Engineer: The target is a KOW domain-containing protein from Intramacronucleata: MGKIMKPGRVVILLAGRHAGKKAIIVRQHDDGKKDKKFAHALVAGIERNPLKVTGRMSQKKIARRSKVKPFVKLVNYNHLMPTRYLVATEIDLKTSVSEDKLANKESRKQMKREVRKLFEEKYNNPAPKSDKTNHVGFFFKKLRF

The starting antibody Fv, numbered sequentially along each chain (HC and LC), is: VH: EVQLVESGGGLIQPGGSLRLSCAASGLTVSDNFMHWVRQAPGKGLEWVSVLHPNGRTRYADSVKGRFTISRNNSKNTLYLQMNSLRAEDTAIYYCARGFLAGLDSWGQGTLVTVSS VL: DIQMTQSPSSVSASVGDRVTITCRASQGDINFLAWYQQKPGKAPQLLIYAVDYRPSGVPPRFSGSGSGTDFTLTITSLQPEDFASYYCQQASLRLLITFGGGTKVEIK

A model of the two together, with the target as the first chain:
């Protein structure tokens, strides 16, 4: 039986500016770190979900409405609800997201652009229906919080 | 290391008021989701209320409008103000800390008896 | 509110027995379900969280399973210290909590 808080776990934030938003664990710190003694995780999530699209819309309108606004931050485990959904292989954030990139404004901006690109790629190019497709679909579904 | 200690229980007449306290150590009340859960004698657990870190509150329908959850951050203490008490409010009242949406730390409880 | 129907309300069992306790939610798509153990005169203790995850220190004879509306706690080889009451719990995203009615596990 593996740990629930692990890379690729879909979690829901329970507090802070992003309360009610979904995120993916990139890296967990079950025992904390030297500068943060409590259990916490680096997460990347969706601040603003894509808008609905229809088959009658132009390709230009579909592209505009399919934009994702991401966020990346460290979150205390106290403020997370883990879900059963795991997207580690479908949405791989390991190379794009790291804690050191949070250190300055420009590296944060670049990291967010990379995260946005990955999220939009998976949103716009869904795999065939499966249990794993349902996991990715859950991540992009807007929750009523 | 986490300890939650309830106090303030006792015997009260129907219609009365009582305030319960939960003193916390090993955690900061204002950083955590804090809950009250009650258990009538010989009965099961009944969720009562939650206080979010941002101050938002939620209540079970059975107590809504009569009970108020609050905290004092400088005393690291959670409270439950209970007004318009009824016989069916008789229970052991526990405070608990939410962690990963479960209640991982509990006090030992304080007994509230509402009778004539 | 989501109601949690827990069964059985009690069970008599012997040391070494396999015990199964079920919870059914009145509505589907439960994101969080936990199990608690309560010994007489004591506060409840978290036993299983997130359907099937066991906290450190909980013996491996306890396991959780289920999905949708139906969830199960299994004790695979009942020990003397396992004679207690057990409760399931769901939580909403706003941490509105509902408990099952409880199951008392008694010595036969």
């Amino acid at each position: 039986m593996g740990k629930i808080m692990k890379p690729g776990r879909v979690v829901i934030l329970l507090a802070g500016r992003h309360a009610g938003k979904k995120a993916i664990i990139v890296r967990q710190h079950d025992d904390g770190k030297k500068d943060k003694k409590f259990a916490h995780a680096l997460v990347a999530g969706i601040e603003r979900n894509p808008l609905k699209v229809t088959g009658r819309m132009s390709q230009k309108k579909i592209a505009r409405r399919s934009k994702v606004k991401p966020f990346v931050k460290l979150v205390n485990y106290n403020h997370l609800m883990p879900t059963r959904y795991l997207v580690a292989t479908e949405i791989d954030l390991k190379t794009s997201v790291s804690e050191d990139k949070l250190a300055n404004k420009e590296s944060r901006k670049q990291m967010k652009r990379e995260v946005r690109k990955l999220f939009e790629e998976k949103y716009n190019n869904p795999a065939p229906k499966s249990d794993k497709t349902n996991h990715v679909g859950f991540f992009f579904k807007k929750l009523r919080f | 290391e986490v300890q939650l200690v309830e106090s303030g229980g006792g015997l009260i007449q129907p219609g009365g008021s009582l305030r319960l306290s939960c003193a916390a150590s090993g955690l900061t009340v204002s950083d955590n989701f804090m809950h009250w859960v009650r258990q009538a004698p010989g009965k099961g657990l009944e969720w009562v209320s939650v206080l979010h870190p941002n101050g938002r509150t939620r209540y079970a329908d059975s107590v809504k409008g009569r009970f108020t959850i609050s905290r004092n951050n400088s005393k690291n203490t959670l409270y439950l103000q209970m007004n318009s008490l009824r016989a069916e409010d008789t229970a052991i009242y526990y405070c608990a800390r939410g962690f990963l949406a479960g209640l991982d730390s509990w006090g030992q409880g304080t007994l509230v008896t509402v009778s004539s | 509110d989501i109601q949690m129907t827990q069964s059985p309300s009690s069970v008599s069992a012997s040391v070494g027995d396999r015990v199964t306790i079920t919870c059914r939610a009145s509505q589907g798509d439960i994101n969080f379900l936990a199990w608690y153990q309560q010994k007489p005169g004591k506060a409840p203790q978290l036993l299983i969280y997130a359907v099937d995850y066991r906290p450190s220190g909980v013996p491996p004879r306890f396991s959780g399973s289920g999905s949708g509306t139906d969830f199960t706690l299994t004790i695979t080889s009942l020990q003397p210290e396992d004679f207690a009451s057990y409760y399931c719990q769901q939580a909403s995203l706003r941490l509105l909590i509902t408990f099952g009615g409880g199951t008392k596990v008694e010595i036969k």

Analyst: All structures and effects here come from computational prediction, not measurement.

Engineer: Would HC N32S and R97G with LC D52I and Y53E help or hurt the interaction?

Analyst: Hurt badly, by prediction, and no reliable pose emerges. In the starting design, HC Asn32 hydrogen-bonds to target Asn78, and LC Tyr53 to target Arg9. Losing these may matter, but no single substitution can be blamed.

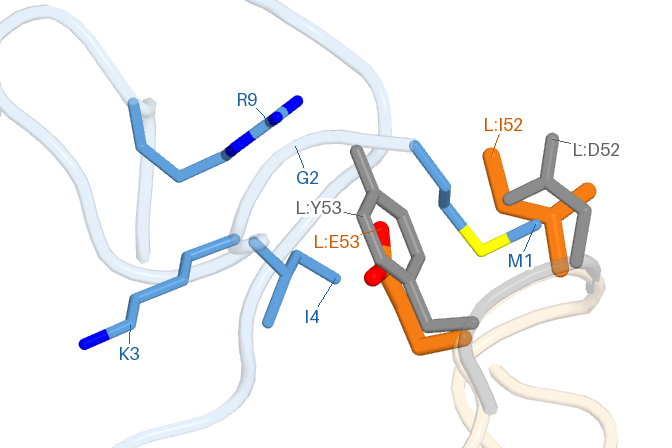
LC Y53E and D52I on the earlier pose near target Ile4 and Arg9, with old side chains gray, new ones orange and target residues blue. Each close-up shows one of several predicted models, with close polar atoms joined by dashes; the discussion ignores those that don't recur across predictions.

Engineer: Is binding enhanced by HC F33V and R97N with LC A50W and Y53V?

Analyst: No, predicted binding is greatly diminished, again without a dependable pose. Valines replace the rings of HC Phe33, against target Leu14, Ala15 and His79, and LC Tyr53, against the target's N-terminus, plausibly leaving gaps.

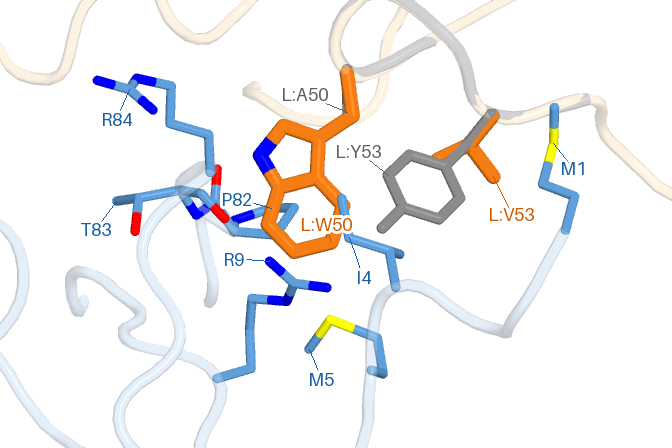
LC A50W and Y53V on the earlier pose near target Ile4, Met5 and Arg9.

Engineer: What consequence does HC G98L have?

Analyst: Predicted binding becomes stronger, making this the running best. Neither residue holds a steady target contact, so leucine may act by shaping CDR-H3. The pose shifts, trading HC hydrogen bonds to target Asn78 and His79 for LC ones to target Pro82 and Arg84.

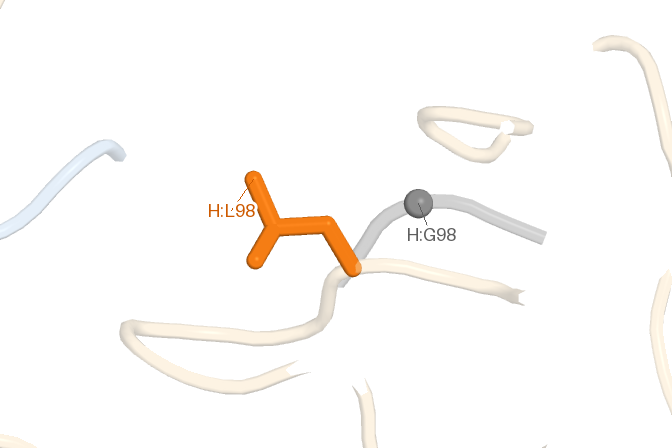
HC G98L, with no target residue close enough to draw.

Engineer: Weaker or stronger with LC F32W and R94G?

Analyst: Neither, by prediction. LC Trp32 keeps much of the phenylalanine's packing and hydrogen-bonds to the backbone of target Pro82, while LC Gly94 gives up contacts with target Arg144 and Phe145. The effects may cancel, or both be small.

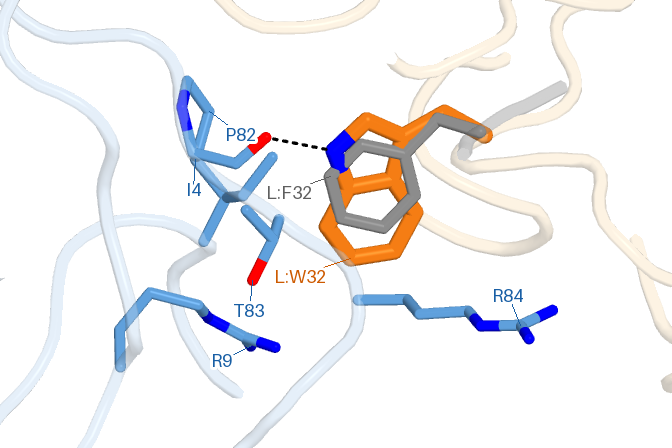
LC F32W beside target Ile4, Arg9 and Pro82 to Arg84.

Engineer: Is the design with HC N54F and LC I30W, Y53M and R94D a stronger binder?

Analyst: No, it is expected to bind about as well. HC Phe54 adds packing on target Leu14 and Ala15, and LC Trp30 on target Arg84. LC Met53 still covers target Gly2 to Ile4 but loses tyrosine's hydrogen bonds, and LC Asp94 disengages.

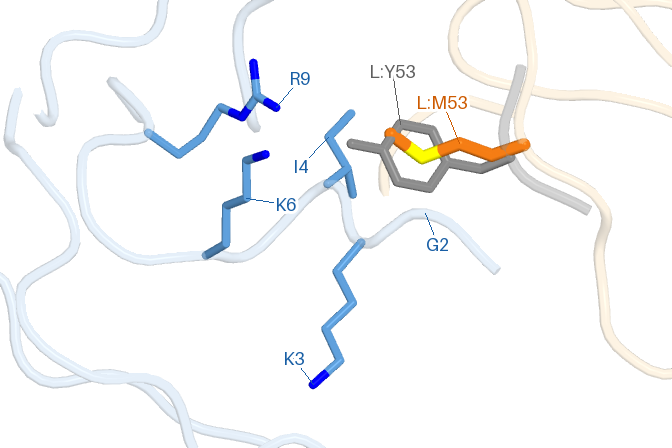
LC Y53M near target Gly2 to Ile4 and Arg9.

Engineer: Do HC P53V and LC D29S favour binding or disfavour it?

Analyst: They favour it in the model, and both carry forward. HC Val53 brushes target Ala15 and His79, where proline had no steady contact, and LC Ser29 loses a marginal touch on target Arg84. The pose shifts, letting the HC Asp31 backbone hydrogen-bond to target Asn78 and His79 as LC bonds to target Pro82 and Arg84 disappear. Either substitution could be responsible.

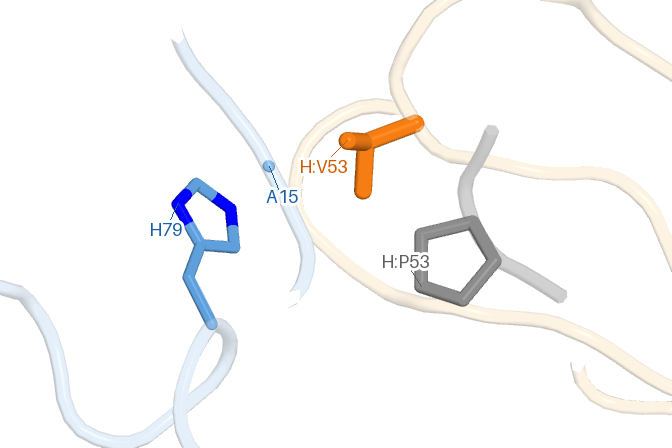
HC P53V beside target Ala15 and His79.

Engineer: Would HC D31Y, F33V and A101F with LC N31L help or hurt?

Analyst: The prediction is that they hurt greatly, leaving no trustworthy pose. HC Phe33 rests on target Leu14 and His79 in the running best, and HC Ala101 grazes target Met81 and Pro82. Shrinking the first might leave a hole, and enlarging the second might crowd the interface.

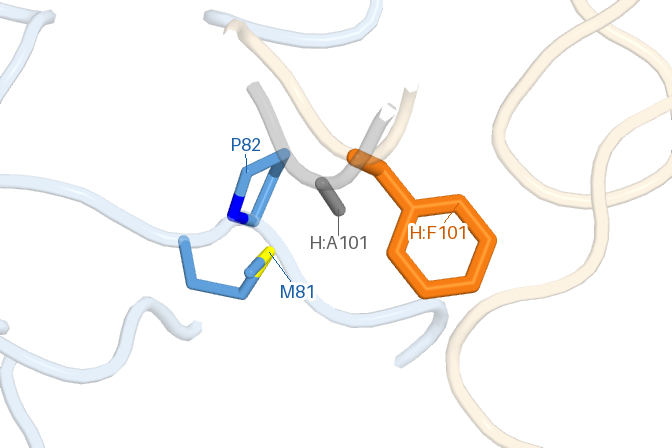
HC A101F near target Met81 and Pro82.

Engineer: Does LC F32G enhance binding?

Analyst: No, predicted binding is essentially unaltered. The ring's packing on target Ile12, Met81 and Thr83 disappears, but LC Ile30 settles against target Thr83 and Phe138 and forms a backbone hydrogen bond with target Arg84, perhaps compensating.

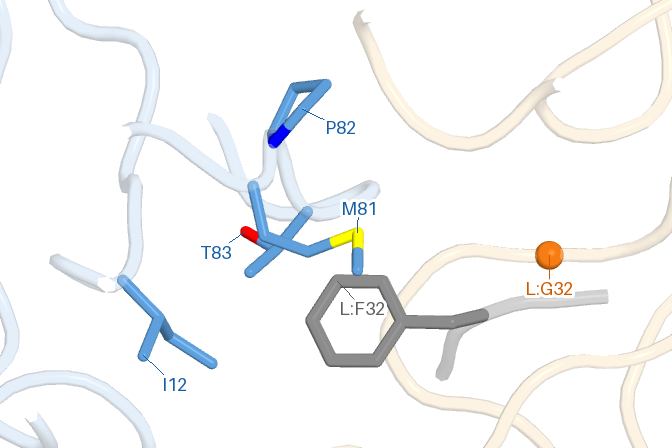
LC F32G near target Ile12 and Met81 to Thr83.

Engineer: What follows from HC R58Y and F99L with LC P55Q and A91V?

Analyst: Computed binding strengthens, and all four join the running best. HC Leu99 packs on target Tyr77 and Asn78 as phenylalanine did, LC Val91 still only skims target Met81, and the other two make no steady contact. Elsewhere, HC Val53 gains packing on target Ala15 and LC Leu95 on target Met81, while HC His52 loses contacts. No substitution can be credited alone.

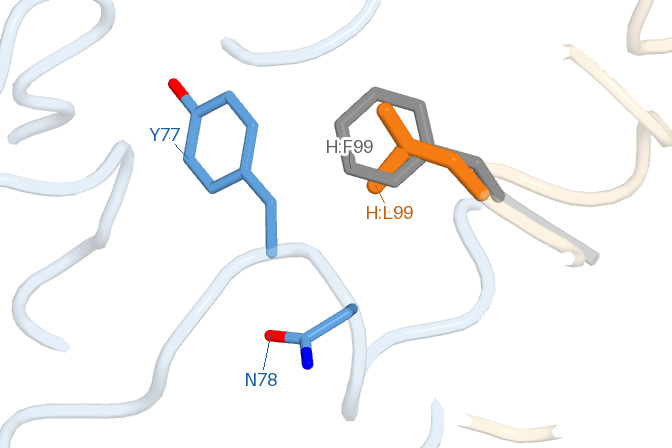
HC F99L beside target Tyr77 and Asn78.

Engineer: Weaker or stronger with LC I97F?

Analyst: Weaker, the prediction says. Neither side chain steadily touches the target, but the pose shifts and LC Leu95 leaves target Leu14 and Met81. The bulkier ring may disturb CDR-L3.

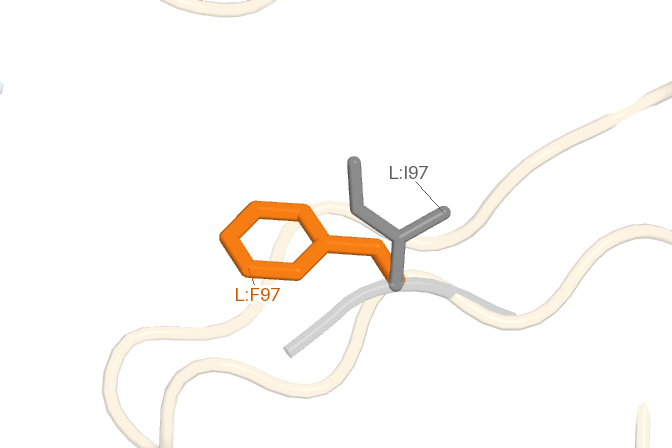
LC I97F, with the old binder laid onto the new pose and no target residue close enough to draw.

Engineer: Do HC L100Q and LC Y53W, L93G and L95K make a stronger binder?

Analyst: No, a far weaker one is predicted, in a different pose. Three leucines lose their side chains' original packing: HC Leu100 on target Met5, Tyr77 and Pro82, LC Leu93 on target Ile12 and Phe145, and LC Leu95 on target Leu14, though LC Lys95 still meets target Met81. LC Trp53 lands far from the target's N-terminus. New hydrogen bonds from the glutamine and lysine apparently cannot replace the hydrophobic fit.

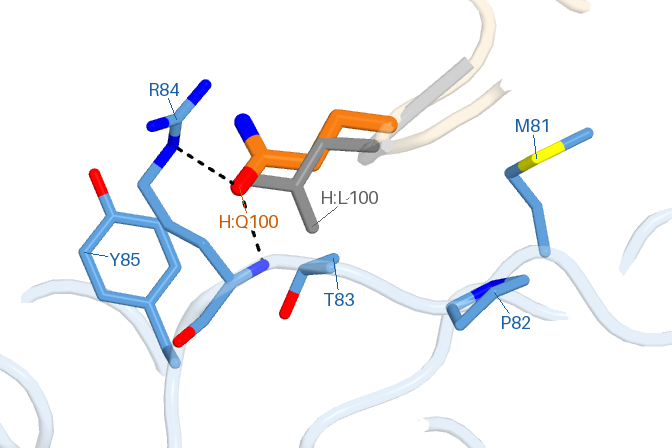
HC L100Q near target Met81 to Tyr85, with the old binder laid onto the new pose.

Engineer: Do LC R54L and R94L favour or disfavour binding?

Analyst: Neither, it seems from the model. LC position 54 releases target Met1, and LC position 94 loses its hydrogen bond to the backbone of target Phe145. These contacts at the target's ends look dispensable.

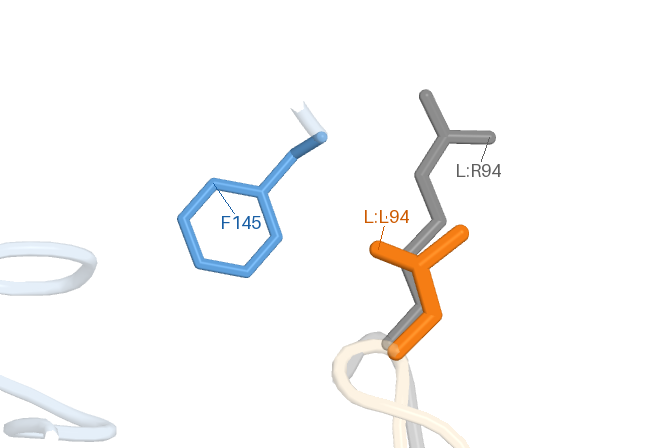
LC R94L beside target Phe145.

Engineer: Would HC L99D help or hurt?

Analyst: It is predicted to hurt severely. Aspartate hardly reaches target Tyr77 and Asn78, and neighbouring packing on target Asn78 and Met81 also goes. Since phenylalanine and leucine both pack here, a short, charged side chain probably cannot supply the nonpolar surface needed.

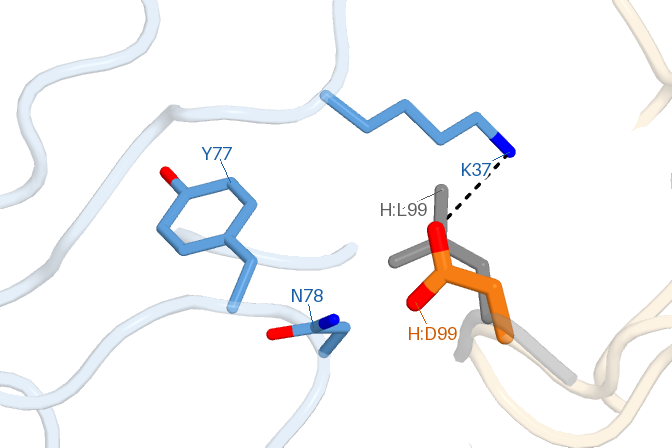
HC L99D near target Lys37, Tyr77 and Asn78.

Engineer: Is binding enhanced by LC L33P and L96R?

Analyst: No, it stays much the same in the model. Neither position has steady target contact, before or after. Nearby, gains at target His79 and Arg84 may offset lost packing on target Ile12 and Met81.

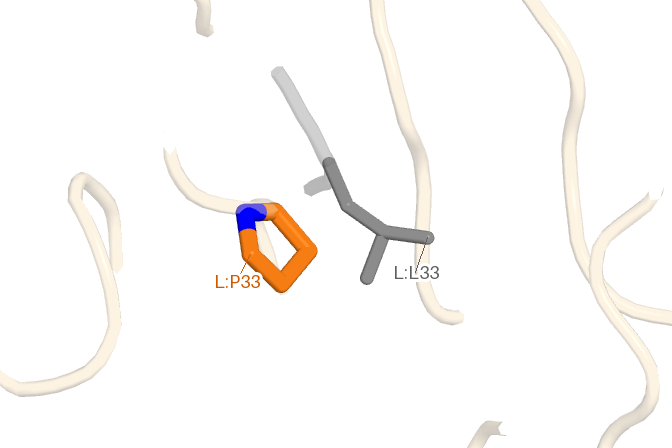
LC L33P, with no target residue close enough to draw.

Engineer: What do LC R54K and L95E do to binding?

Analyst: Predicted binding becomes weaker. LC Lys54 loosens from target Met1, and LC Glu95 only grazes target Leu14 and Met81. Losing the Met1 contact was tolerated earlier, so the likelier cause is a carboxylate facing those hydrophobic side chains.

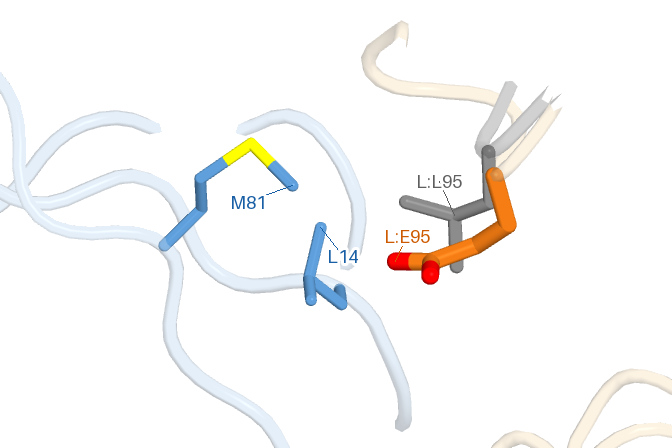
LC L95E beside target Leu14 and Met81.

Engineer: Weaker or stronger with LC Y53E alone?

Analyst: Neither, as modelled. Glutamate loses the hydrogen bond to target Arg9, but still lies against target Gly2 and Ile4 and bonds to the backbone of target Lys3. This suggests Y53E alone did not sink the first design, although the background differs.

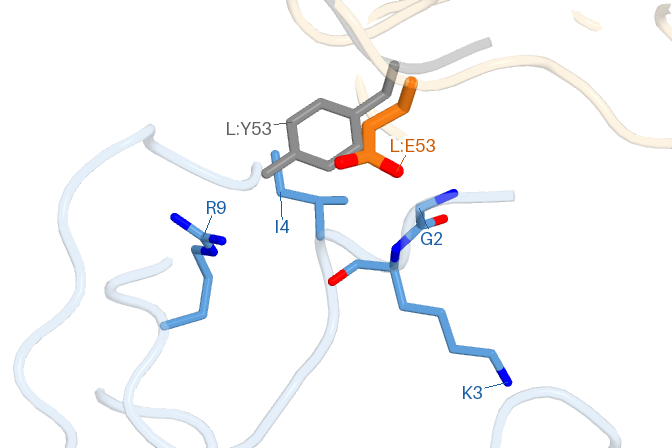
LC Y53E near target Gly2 to Ile4 and Arg9.

Engineer: Which design is best overall?

Analyst: The one carrying HC P53V, R58Y, G98L and F99L with LC D29S, P55Q and A91V. It is predicted to bind far better than the start, with a confidently modelled interface: VH: EVQLVESGGGLIQPGGSLRLSCAASGLTVSDNFMHWVRQAPGKGLEWVSVLHVNGRTYYADSVKGRFTISRNNSKNTLYLQMNSLRAEDTAIYYCARLLLAGLDSWGQGTLVTVSS VL: DIQMTQSPSSVSASVGDRVTITCRASQGSINFLAWYQQKPGKAPQLLIYAVDYRQSGVPPRFSGSGSGTDFTLTITSLQPEDFASYYCQQVSLRLLITFGGGTKVEIK

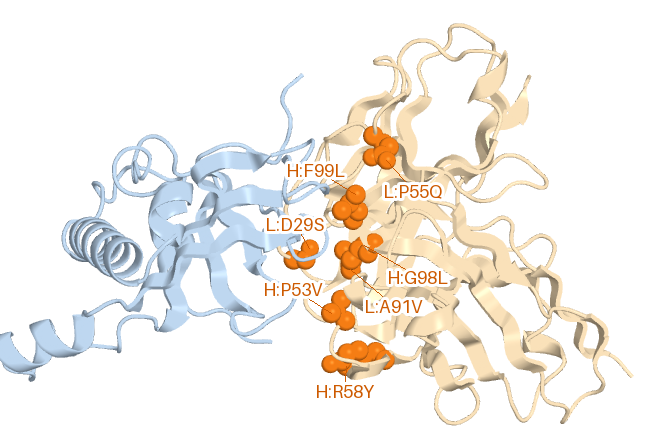
The final complex, with the target pale blue, the binder pale orange and side chains that differ from the start as orange spheres.

Engineer: What does this target want from a binder?

Analyst: The predictions favour a hydrophobic centre: leucine at HC 99 against target Tyr77 and Asn78, HC Leu100 against target Met5, Tyr77 and Pro82, LC Leu95 against target Leu14 and Met81, and LC Leu93 against target Ile12 and Phe145. Beside these, HC Asp31 and Asn32 supply hydrogen bonds to target Asn78 and His79, and HC Phe33 covers target Leu14. Leucine at HC 98 helps, apparently indirectly, while LC 32, 53 and 94 tolerate varied side chains.

The clearest substitutions to avoid are aspartate at HC 99 and phenylalanine at LC 97. Charge at LC 95, glutamine at HC 100, glycine at LC 93 and valine at HC 33 also look unfavourable, though each appears only in combinations.